# Designing a nanobody against thymidine kinase

The target is thymidine kinase: MAQLFFRYGAMSSGKTIEILKVAHNYEAQGRKIALMTSGLDNRSGVGTVASRIGIHRKAIPITEEMDLFEYIKEMNNHDLADGDGKLACVLIDEAQFLKRHHVLECAKIVDEFNIPVMTFGLKNDFQNHLFEGSENLLIFADKIEEMKTICHYCGHKATMNLRINNGKPVYEGEQVQIGGDESYYPVCRYHYFHPNVVR

The starting nanobody, numbered sequentially along its chain: QVQLVESGGGLVQAGGSLRLSCAASGFTLSRYDTWWYRQAPGKEREWVAAIFWIQGDTWYADSVKGRFTISRDNAKNTVYLQMNSLKPEDTAVYYCNVYDQPVGAGSNEYWGQGTQVTVSA

Here is the predicted structure of the unmutated complex.
Amino acid sequence: MAQLFFRYGAMSSGKTIEILKVAHNYEAQGRKIALMTSGLDNRSGVGTVASRIGIHRKAIPITEEMDLFEYIKEMNNHDLADGDGKLACVLIDEAQFLKRHHVLECAKIVDEFNIPVMTFGLKNDFQNHLFEGSENLLIFADKIEEMKTICHYCGHKATMNLRINNGKPVYEGEQVQIGGDESYYPVCRYHYFHPNVVR
Amino acid sequence: QVQLVESGGGLVQAGGSLRLSCAASGFTLSRYDTWWYRQAPGKEREWVAAIFWIQGDTWYADSVKGRFTISRDNAKNTVYLQMNSLKPEDTAVYYCNVYDQPVGAGSNEYWGQGTQVTVSA
Repeated sequence: MAQLFFRYGAMSSGKTIEILKVAHNYEAQGRKIALMTSGLDNRSGVGTVASRIGIHRKAIPITEEMDLFEYIKEMNNHDLADGDGKLACVLIDEAQFLKRHHVLECAKIVDEFNIPVMTFGLKNDFQNHLFEGSENLLIFADKIEEMKTICHYCGHKATMNLRINNGKPVYEGEQVQIGGDESYYPVCRYHYFHPNVVR
Repeated sequence: QVQLVESGGGLVQAGGSLRLSCAASGFTLSRYDTWWYRQAPGKEREWVAAIFWIQGDTWYADSVKGRFTISRDNAKNTVYLQMNSLKPEDTAVYYCNVYDQPVGAGSNEYWGQGTQVTVSA
């Protein structure tokens, strides 16, 4: 039975590299996949999945209004017309930016087409509130996995992202800042509240 | 034999218009996502516009939104980029790129050779 996956981690947890590796593995086996990402993140251009080490792939951008179930249904019908069979997998990066209806549509893709859907993203924002997509994926996914990364200051497990602006911590502001120049560091809870303190 | 050929570039005064064409041979363009990129001298290549084949939805970089329009003519197997209200900052080599989704055995991605657009003050 196909499943809905949510794999989350703080920044620098290797989420994007993992999604690119999964995509490559399906491609190498001659299987077809759909690679999707948020239309909100323009850092590498619209519809691009990019790692910090410079590896990138083109992807389908997800809009707020888009019906993911109908999109995949139409794509999968074209594959049948070409004799290739159904999609082997749907991969979604930046899944924290999904709306609740998108998450439900992902579940419907799994349930109706028996196609696995693997989502990757952040869990919590820099103020430690849940993103809408992450909240709903924590509810509706069949498998939930934390991808671990290391605190910028101490090397213990990082679970939060510290926003720095002009060398100073920022604890309030908009959840989504498109085109901003802020820096983000993965941190443990202690160093979220006590940056630069040796522990 | 698969080819993408861009055309329609040239020299134009600021405020003017050009229409770029990306013509495909050896495959059917309407089954692929099509992207326009540009690269100015000494700068990294940047994305400009895209049209996605499933629903025909279009996307634009903020720097060109409202001035550029991407469209597809399936009968001519060609994608167009209509560029209006051109600025000197739009000067670059413009590249057409097509990308196969869903991805199968080997990525099917094709690039054209590029067409120069020069916008004079």

All structures and binding changes here are computed predictions, not laboratory measurements.

## Around the target's Lys58 and Ile60

Step 1 makes the substitution Asn97Trp in the binder's CDR3, and it is predicted to weaken binding greatly. Asn97 hydrogen-bonds to Lys58 on a target strand; with tryptophan, no reliable complex emerges. The large indole cannot accept that bond and probably crowds the lysine. The starting design remains the incumbent, the best so far.

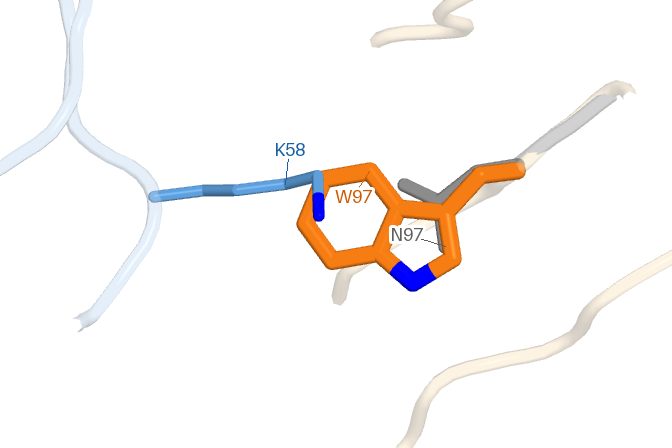
Asn97Trp beside target Lys58, with the old side chain gray, the new one orange and target residues blue. Here and below, any dashes link polar atoms that lie close in one sampled model; the text counts only contacts that most of the models share.

Step 2 pairs Ile54Val in CDR2 with Gln101Ser in CDR3, which together are expected to help. Valine keeps isoleucine's contacts with the target's helical Tyr71, Glu74 and Met75. Serine gives up glutamine's hydrogen bond to the target's Lys58 backbone and only grazes Ile60 and Met75, while binder Trp35 gains a bond to the backbone of target Val46. Neither substitution can be credited alone, and both enter the incumbent.

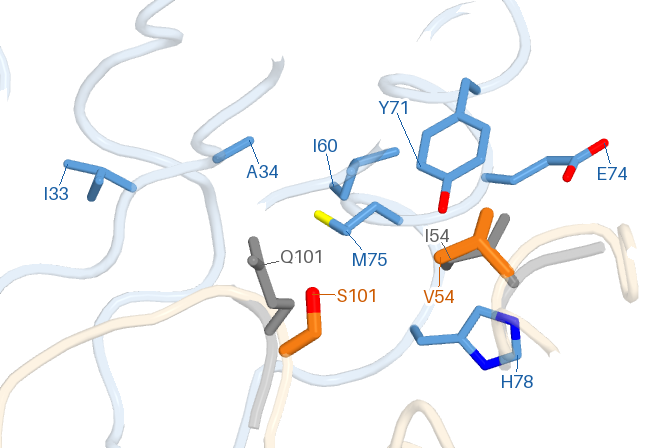
Ile54Val and Gln101Ser with target Ile60, Tyr71, Glu74 and Met75.

## The CDR2 and CDR3 loops

In step 3, Gln55Gly with Val103Pro is expected to hurt severely. Binder Gln55 rests on target Tyr71, while Val103 lies against target Ile33 and forms a backbone-to-backbone hydrogen bond with it. The variant cannot be placed with confidence. Glycine removes a side chain and proline removes a backbone NH, so either could be responsible.

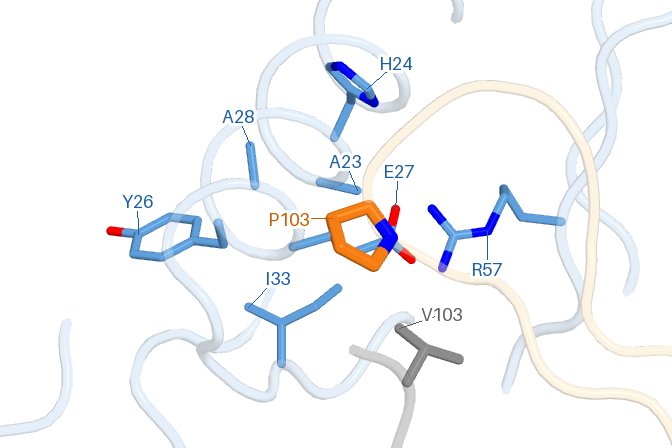
Val103Pro near target Glu27, Ile33 and Arg57.

Step 4 tries Ser107Leu in CDR3, and predicted binding weakens sharply. The serine just brushes target Lys32, whereas leucine settles against target Arg57. Binder Arg31 trades a bond to the target's Asp79 backbone for a salt bridge with that residue and leaves Leu80, and binder Pro102 leaves target Lys32. The extra bulk may displace the loop, though these mixed changes do not clearly explain so large a penalty.

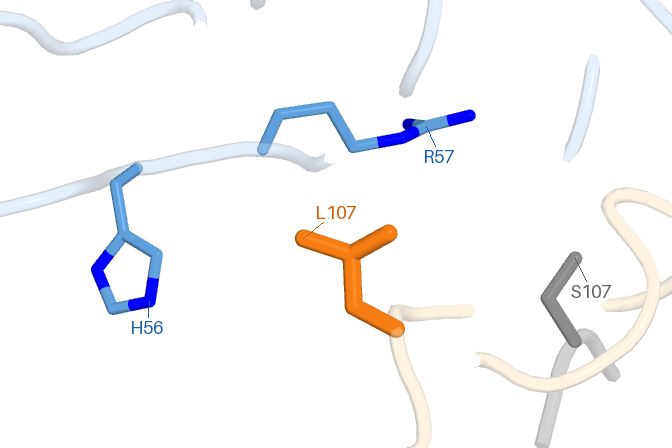
Ser107Leu beside target His56 and Arg57.

Val54Thr, step 5, is also predicted to weaken binding greatly. Valine sits among the target's Tyr71, Glu74 and Met75, and threonine yields no dependable binding mode. The two side chains have nearly the same shape, with a hydroxyl replacing a methyl. The likely lesson is that this site needs a nonpolar group, since a hydroxyl is costly to bury without a partner.

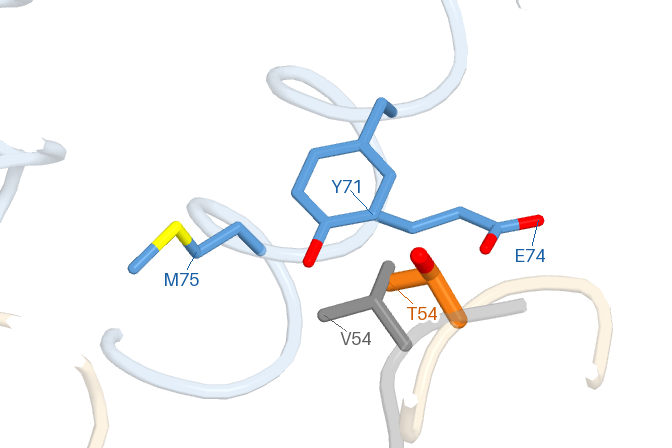
Val54Thr with target Tyr71, Glu74 and Met75.

Step 6 combines Trp53Thr with Val103Asn and is expected to hurt badly. In the incumbent, Trp53 of CDR2 covers target Met75 and His78, and Val103 meets target Ile33. The variant's position is unresolved. Both substitutions replace hydrophobic surface with polar groups, a plausible cause that cannot be assigned to either site.

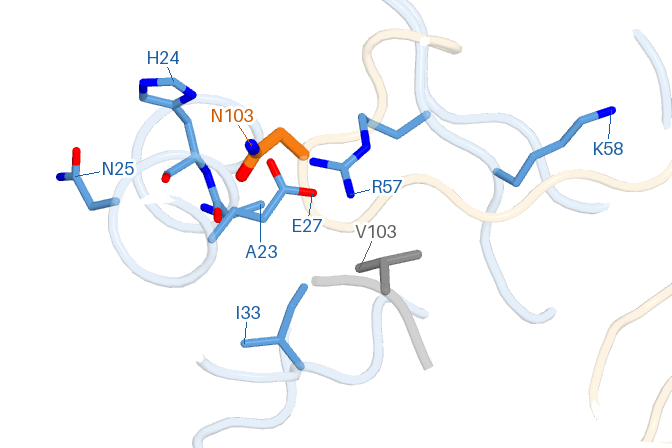
Val103Asn near target Glu27, Ile33 and Arg57.

For step 7, Val54Leu with Val103Phe, the prediction is much weaker binding. Leucine keeps valine's partners and reaches target His78, but the binder shifts. Phe103 loses the backbone bond to target Ile33 and takes over Lys32, Met75 and Leu87, the target residues that binder Pro102 now abandons. Hydrophobicity alone is apparently not enough; size seems to matter too.

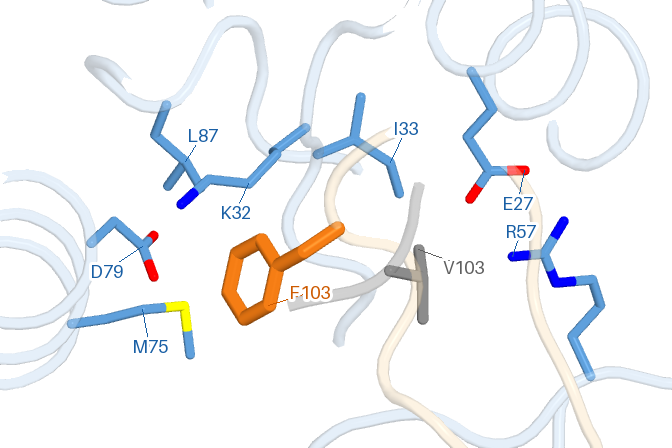
Val103Phe among target Lys32, Ile33, Met75 and Leu87.

Step 8 introduces Phe52Trp and Val103Ile, which are expected to hurt greatly. Phe52 in CDR2 lies against target Val46 and Pro61, and Val103 against target Ile33. Although both substitutions are conservative, no trustworthy complex results. Each adds volume, so at least one site may have little room to spare.

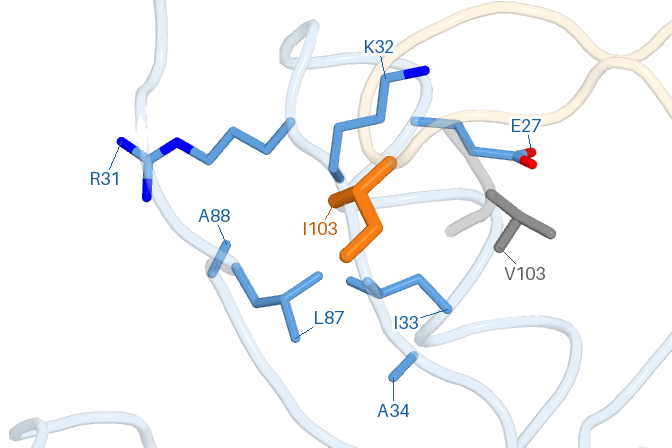
Val103Ile near target Glu27, Lys32, Ile33 and Leu87.

Gln55Arg and Pro102Val, made together in step 9, are predicted to weaken binding. Arginine keeps glutamine's contact with target Tyr71 but gains no salt bridge to the nearby glutamates. Valine retains proline's contacts with target Lys32, Met75 and Leu87 but loses Leu80, and binder Trp35 loses its bond to the target's Val46 backbone. Proline's rigidity may help to shape CDR3, though the pair leaves this untested.

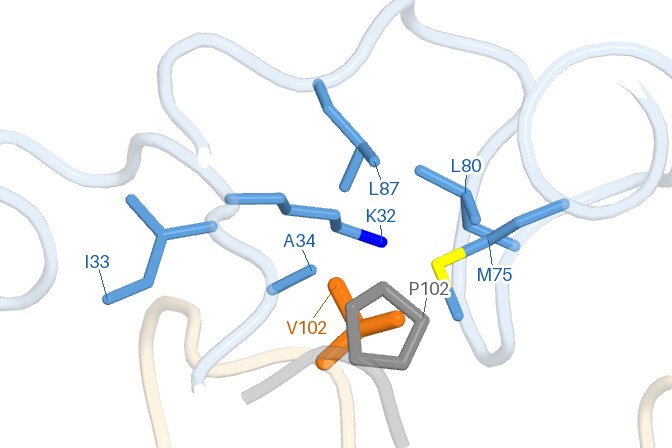
Pro102Val with target Lys32, Met75, Leu80 and Leu87.

Step 10, Val103Thr with Ser107Gly, is expected to hurt. Threonine hydrogen-bonds to the target's Ile33 backbone and spreads onto Met75, Leu80 and Leu87, while binder Pro102 loses target Lys32 and Met75. Glycine drops serine's faint contact with Lys32, and binder Gly106 gains a backbone bond to target Glu27. CDR3 seems to rearrange, with the new contacts failing to repay the old.

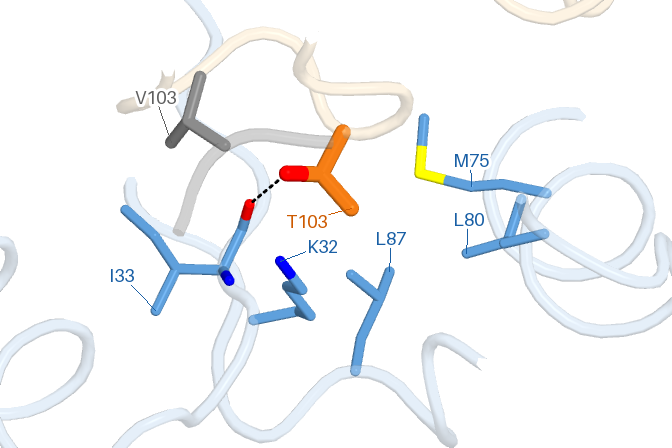
Val103Thr with target Ile33, Met75, Leu80 and Leu87.

Step 11 brings Val54Lys, Gln55Asp and Ser107Val, and a steep loss of binding is predicted. No credible arrangement replaces the old one, where Val54 and Gln55 meet target Tyr71 and Ser107 skims target Lys32. Lysine puts a charge where even threonine is poorly tolerated, and aspartate may repel target Glu70 and Glu74, but their shares are unknown. The step 2 design is still the incumbent.

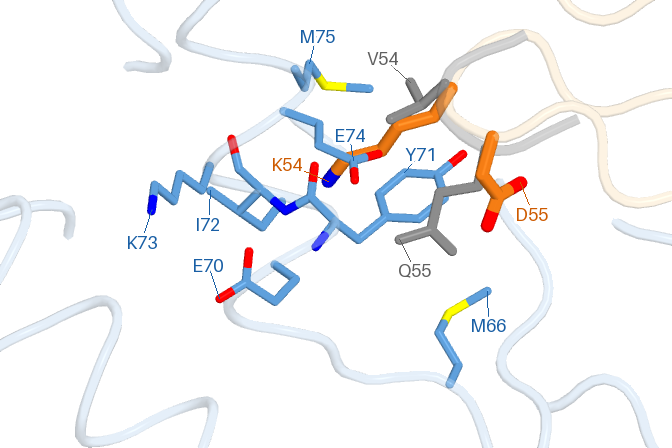
Val54Lys and Gln55Asp near target Glu70, Tyr71, Glu74 and Met75.

## The surface around target Tyr71

Step 12 makes Gln55Phe, Ser101Asn and Ala105Arg, a combination predicted to strengthen binding. Where glutamine meets only target Tyr71, phenylalanine also covers Glu70 and Glu74, presumably through the nonpolar parts of their side chains. Asn101, like serine, only grazes target Ile60 and Met75, and Arg105 in CDR3, like alanine, lightly touches the target around Glu27 and Gly30. Binder Arg31 gains a salt bridge to target Asp79. The ring is a plausible contributor, but the gain belongs to all three, which are carried forward.

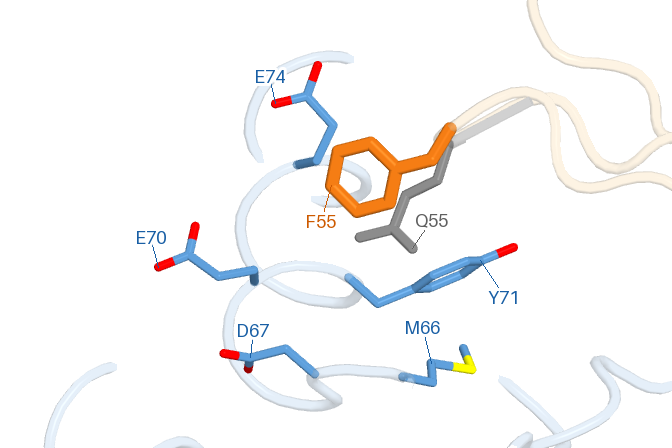
Gln55Phe with target Glu70, Tyr71 and Glu74.

Step 13 is Asp57Tyr in CDR2, and it is expected to help. Aspartate hardly reaches target Tyr71, whereas tyrosine lies against both Tyr71 and Met66. This single substitution probably works by covering hydrophobic surface that a short, charged side chain cannot. Tyr57 joins the incumbent.

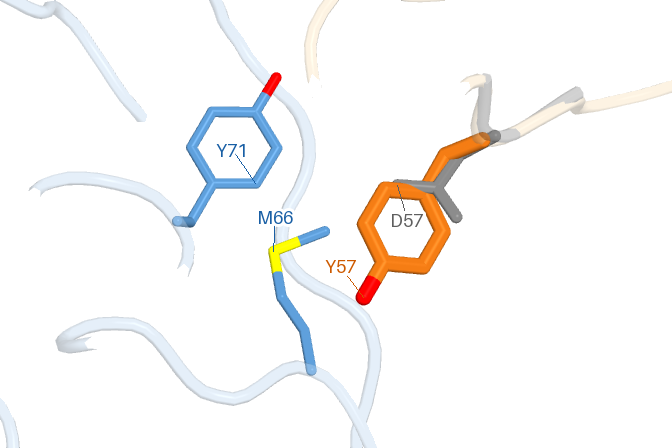
Asp57Tyr with target Met66 and Tyr71.

## The target helix from Glu70 to Asp79 and its neighbors

In step 14, Phe55Leu, Asn101Ser and Pro102His are predicted to weaken binding greatly. Leucine keeps phenylalanine's target partners Glu70, Tyr71 and Glu74, and position 101 remains in only faint contact. His102 hydrogen-bonds to target Asp79 but loses proline's contact with Leu87. Binder Arg31 loses its salt bridge to Asp79, perhaps through competition with the histidine, and binder Trp35 loses its bond to target Val46.

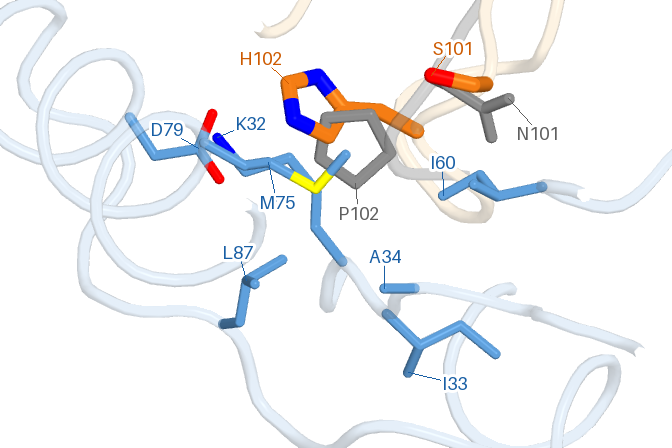
Pro102His and Asn101Ser with target Lys32, Ile60, Met75, Asp79 and Leu87.

Step 15 combines Trp59Val with Asn101Ser and Pro102His, and is expected to hurt. Trp59 in CDR2 spans target Gly39, Val46, Pro61, Ile62 and Thr63, of which valine retains only Pro61. Ser101 stays marginal, and His102 again gains the bond to target Asp79 while leaving Leu87. The lost aromatic surface looks costly, but this variant cannot isolate it.

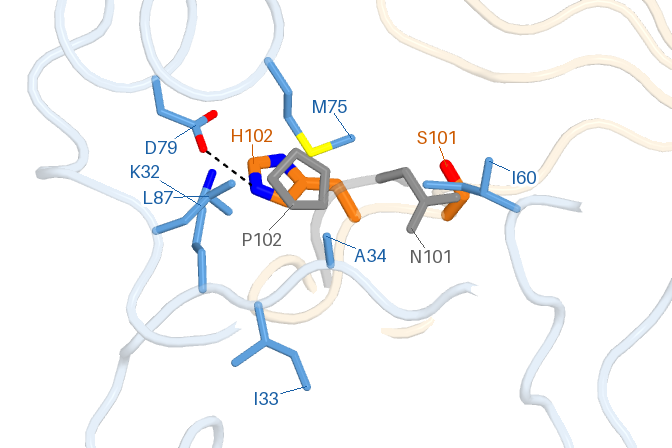
Pro102His and Asn101Ser near target Ile60, Met75, Asp79 and Leu87.

Step 16 tests Asn101Ser and Pro102His by themselves, and predicted binding weakens. His102 now keeps all of proline's partners and adds the bond to target Asp79, yet binder Trp35 loses its bond to target Val46 and binder Val103 leaves target Glu27. Because Ser101 belongs to an earlier incumbent, losing proline is the likelier cause. The pair could also account for step 15, leaving the cost of Trp59Val uncertain.

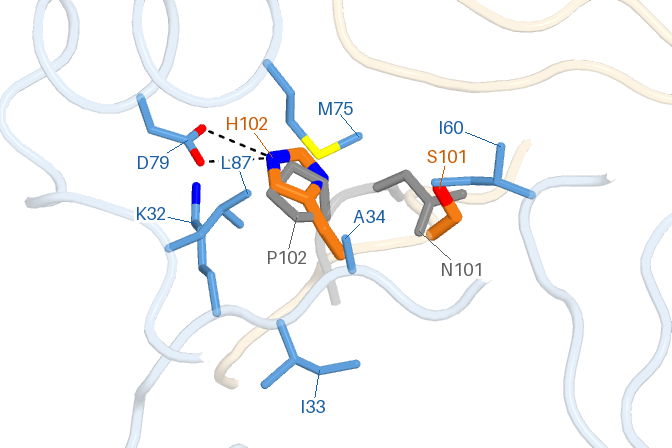
Pro102His and Asn101Ser among target Lys32, Ile33, Ile60, Asp79 and Leu87.

Step 17 changes CDR1 with Arg31Asn and Asp33Leu, and CDR2 with Trp53Phe; the set is expected to hurt severely. Arg31 lies against target His78 and forms salt bridges with Asp79 and Asp82, Trp53 covers target Met75 and His78, and binder Asp33 has no consistent partner. The variant's placement is unreliable. Removing the positive charge and shrinking the ring are both plausible causes.

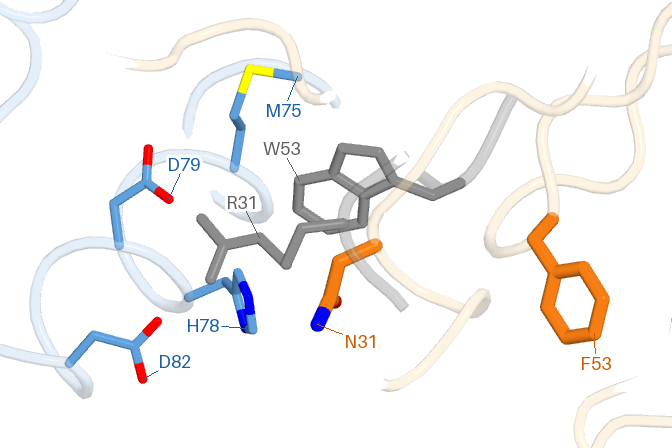
Arg31Asn and Trp53Phe near target Met75, His78, Asp79 and Asp82.

Phe55Leu alone, step 18, is predicted to weaken binding. Leucine still touches target Glu70, Tyr71 and Glu74, while binder Tyr37 gains a hydrogen bond to target Lys58 and binder Arg105 leaves target Gly30. The contacts do not explain the loss, but a flat ring may cover this helix better than a branched chain. This penalty and that of step 16 are consistent with the larger one in step 14.

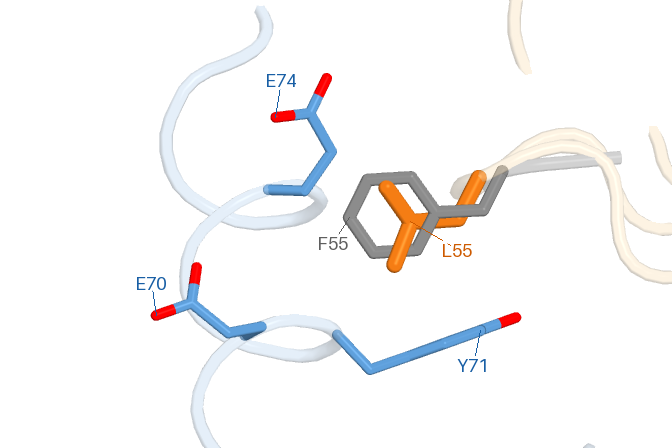
Phe55Leu with target Glu70, Tyr71 and Glu74.

## The interface as a whole

The best design is the step 13 incumbent, carrying Ile54Val, Gln55Phe, Asp57Tyr, Gln101Asn and Ala105Arg. Its interface is modelled with confidence, and it is predicted to bind much more strongly than the start.

Its sequence is: QVQLVESGGGLVQAGGSLRLSCAASGFTLSRYDTWWYRQAPGKEREWVAAIFWVFGYTWYADSVKGRFTISRDNAKNTVYLQMNSLKPEDTAVYYCNVYDNPVGRGSNEYWGQGTQVTVSA

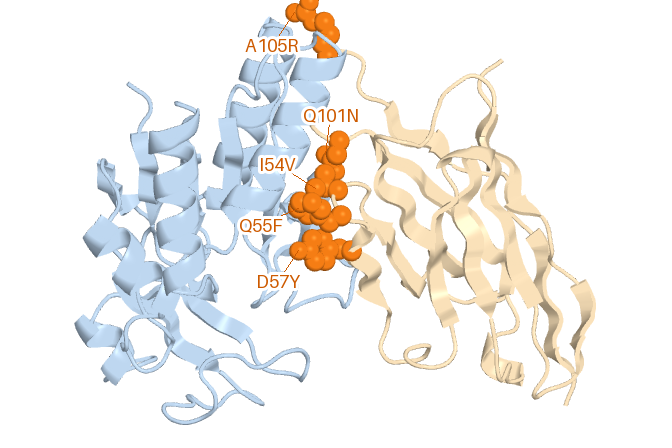
The final complex, with the target pale blue, the binder pale orange and side chains that differ from the start as orange spheres.

The predictions favor a largely nonpolar CDR2 against the target surface from Met66 to Met75. Single substitutions support valine over threonine at binder position 54, phenylalanine over leucine at 55, and tyrosine over aspartate at 57. They also favor Asn97, bonded to target Lys58, over tryptophan, and a small serine over leucine at 107.

The remaining preferences rest on combined substitutions and are less certain. They favor keeping binder Arg31 opposite target Asp79 and Asp82, the aromatic Phe52 and Trp53, and the compact Pro102 and Val103 beside target Lys32 and Ile33. Binder Trp59 makes broad contact and Glu109 forms a salt bridge with target Lys58, though neither is tested alone. The changes to avoid, by these predictions, are polar groups at position 54, added bulk at 97 and 107, and new CDR3 contacts that displace established ones.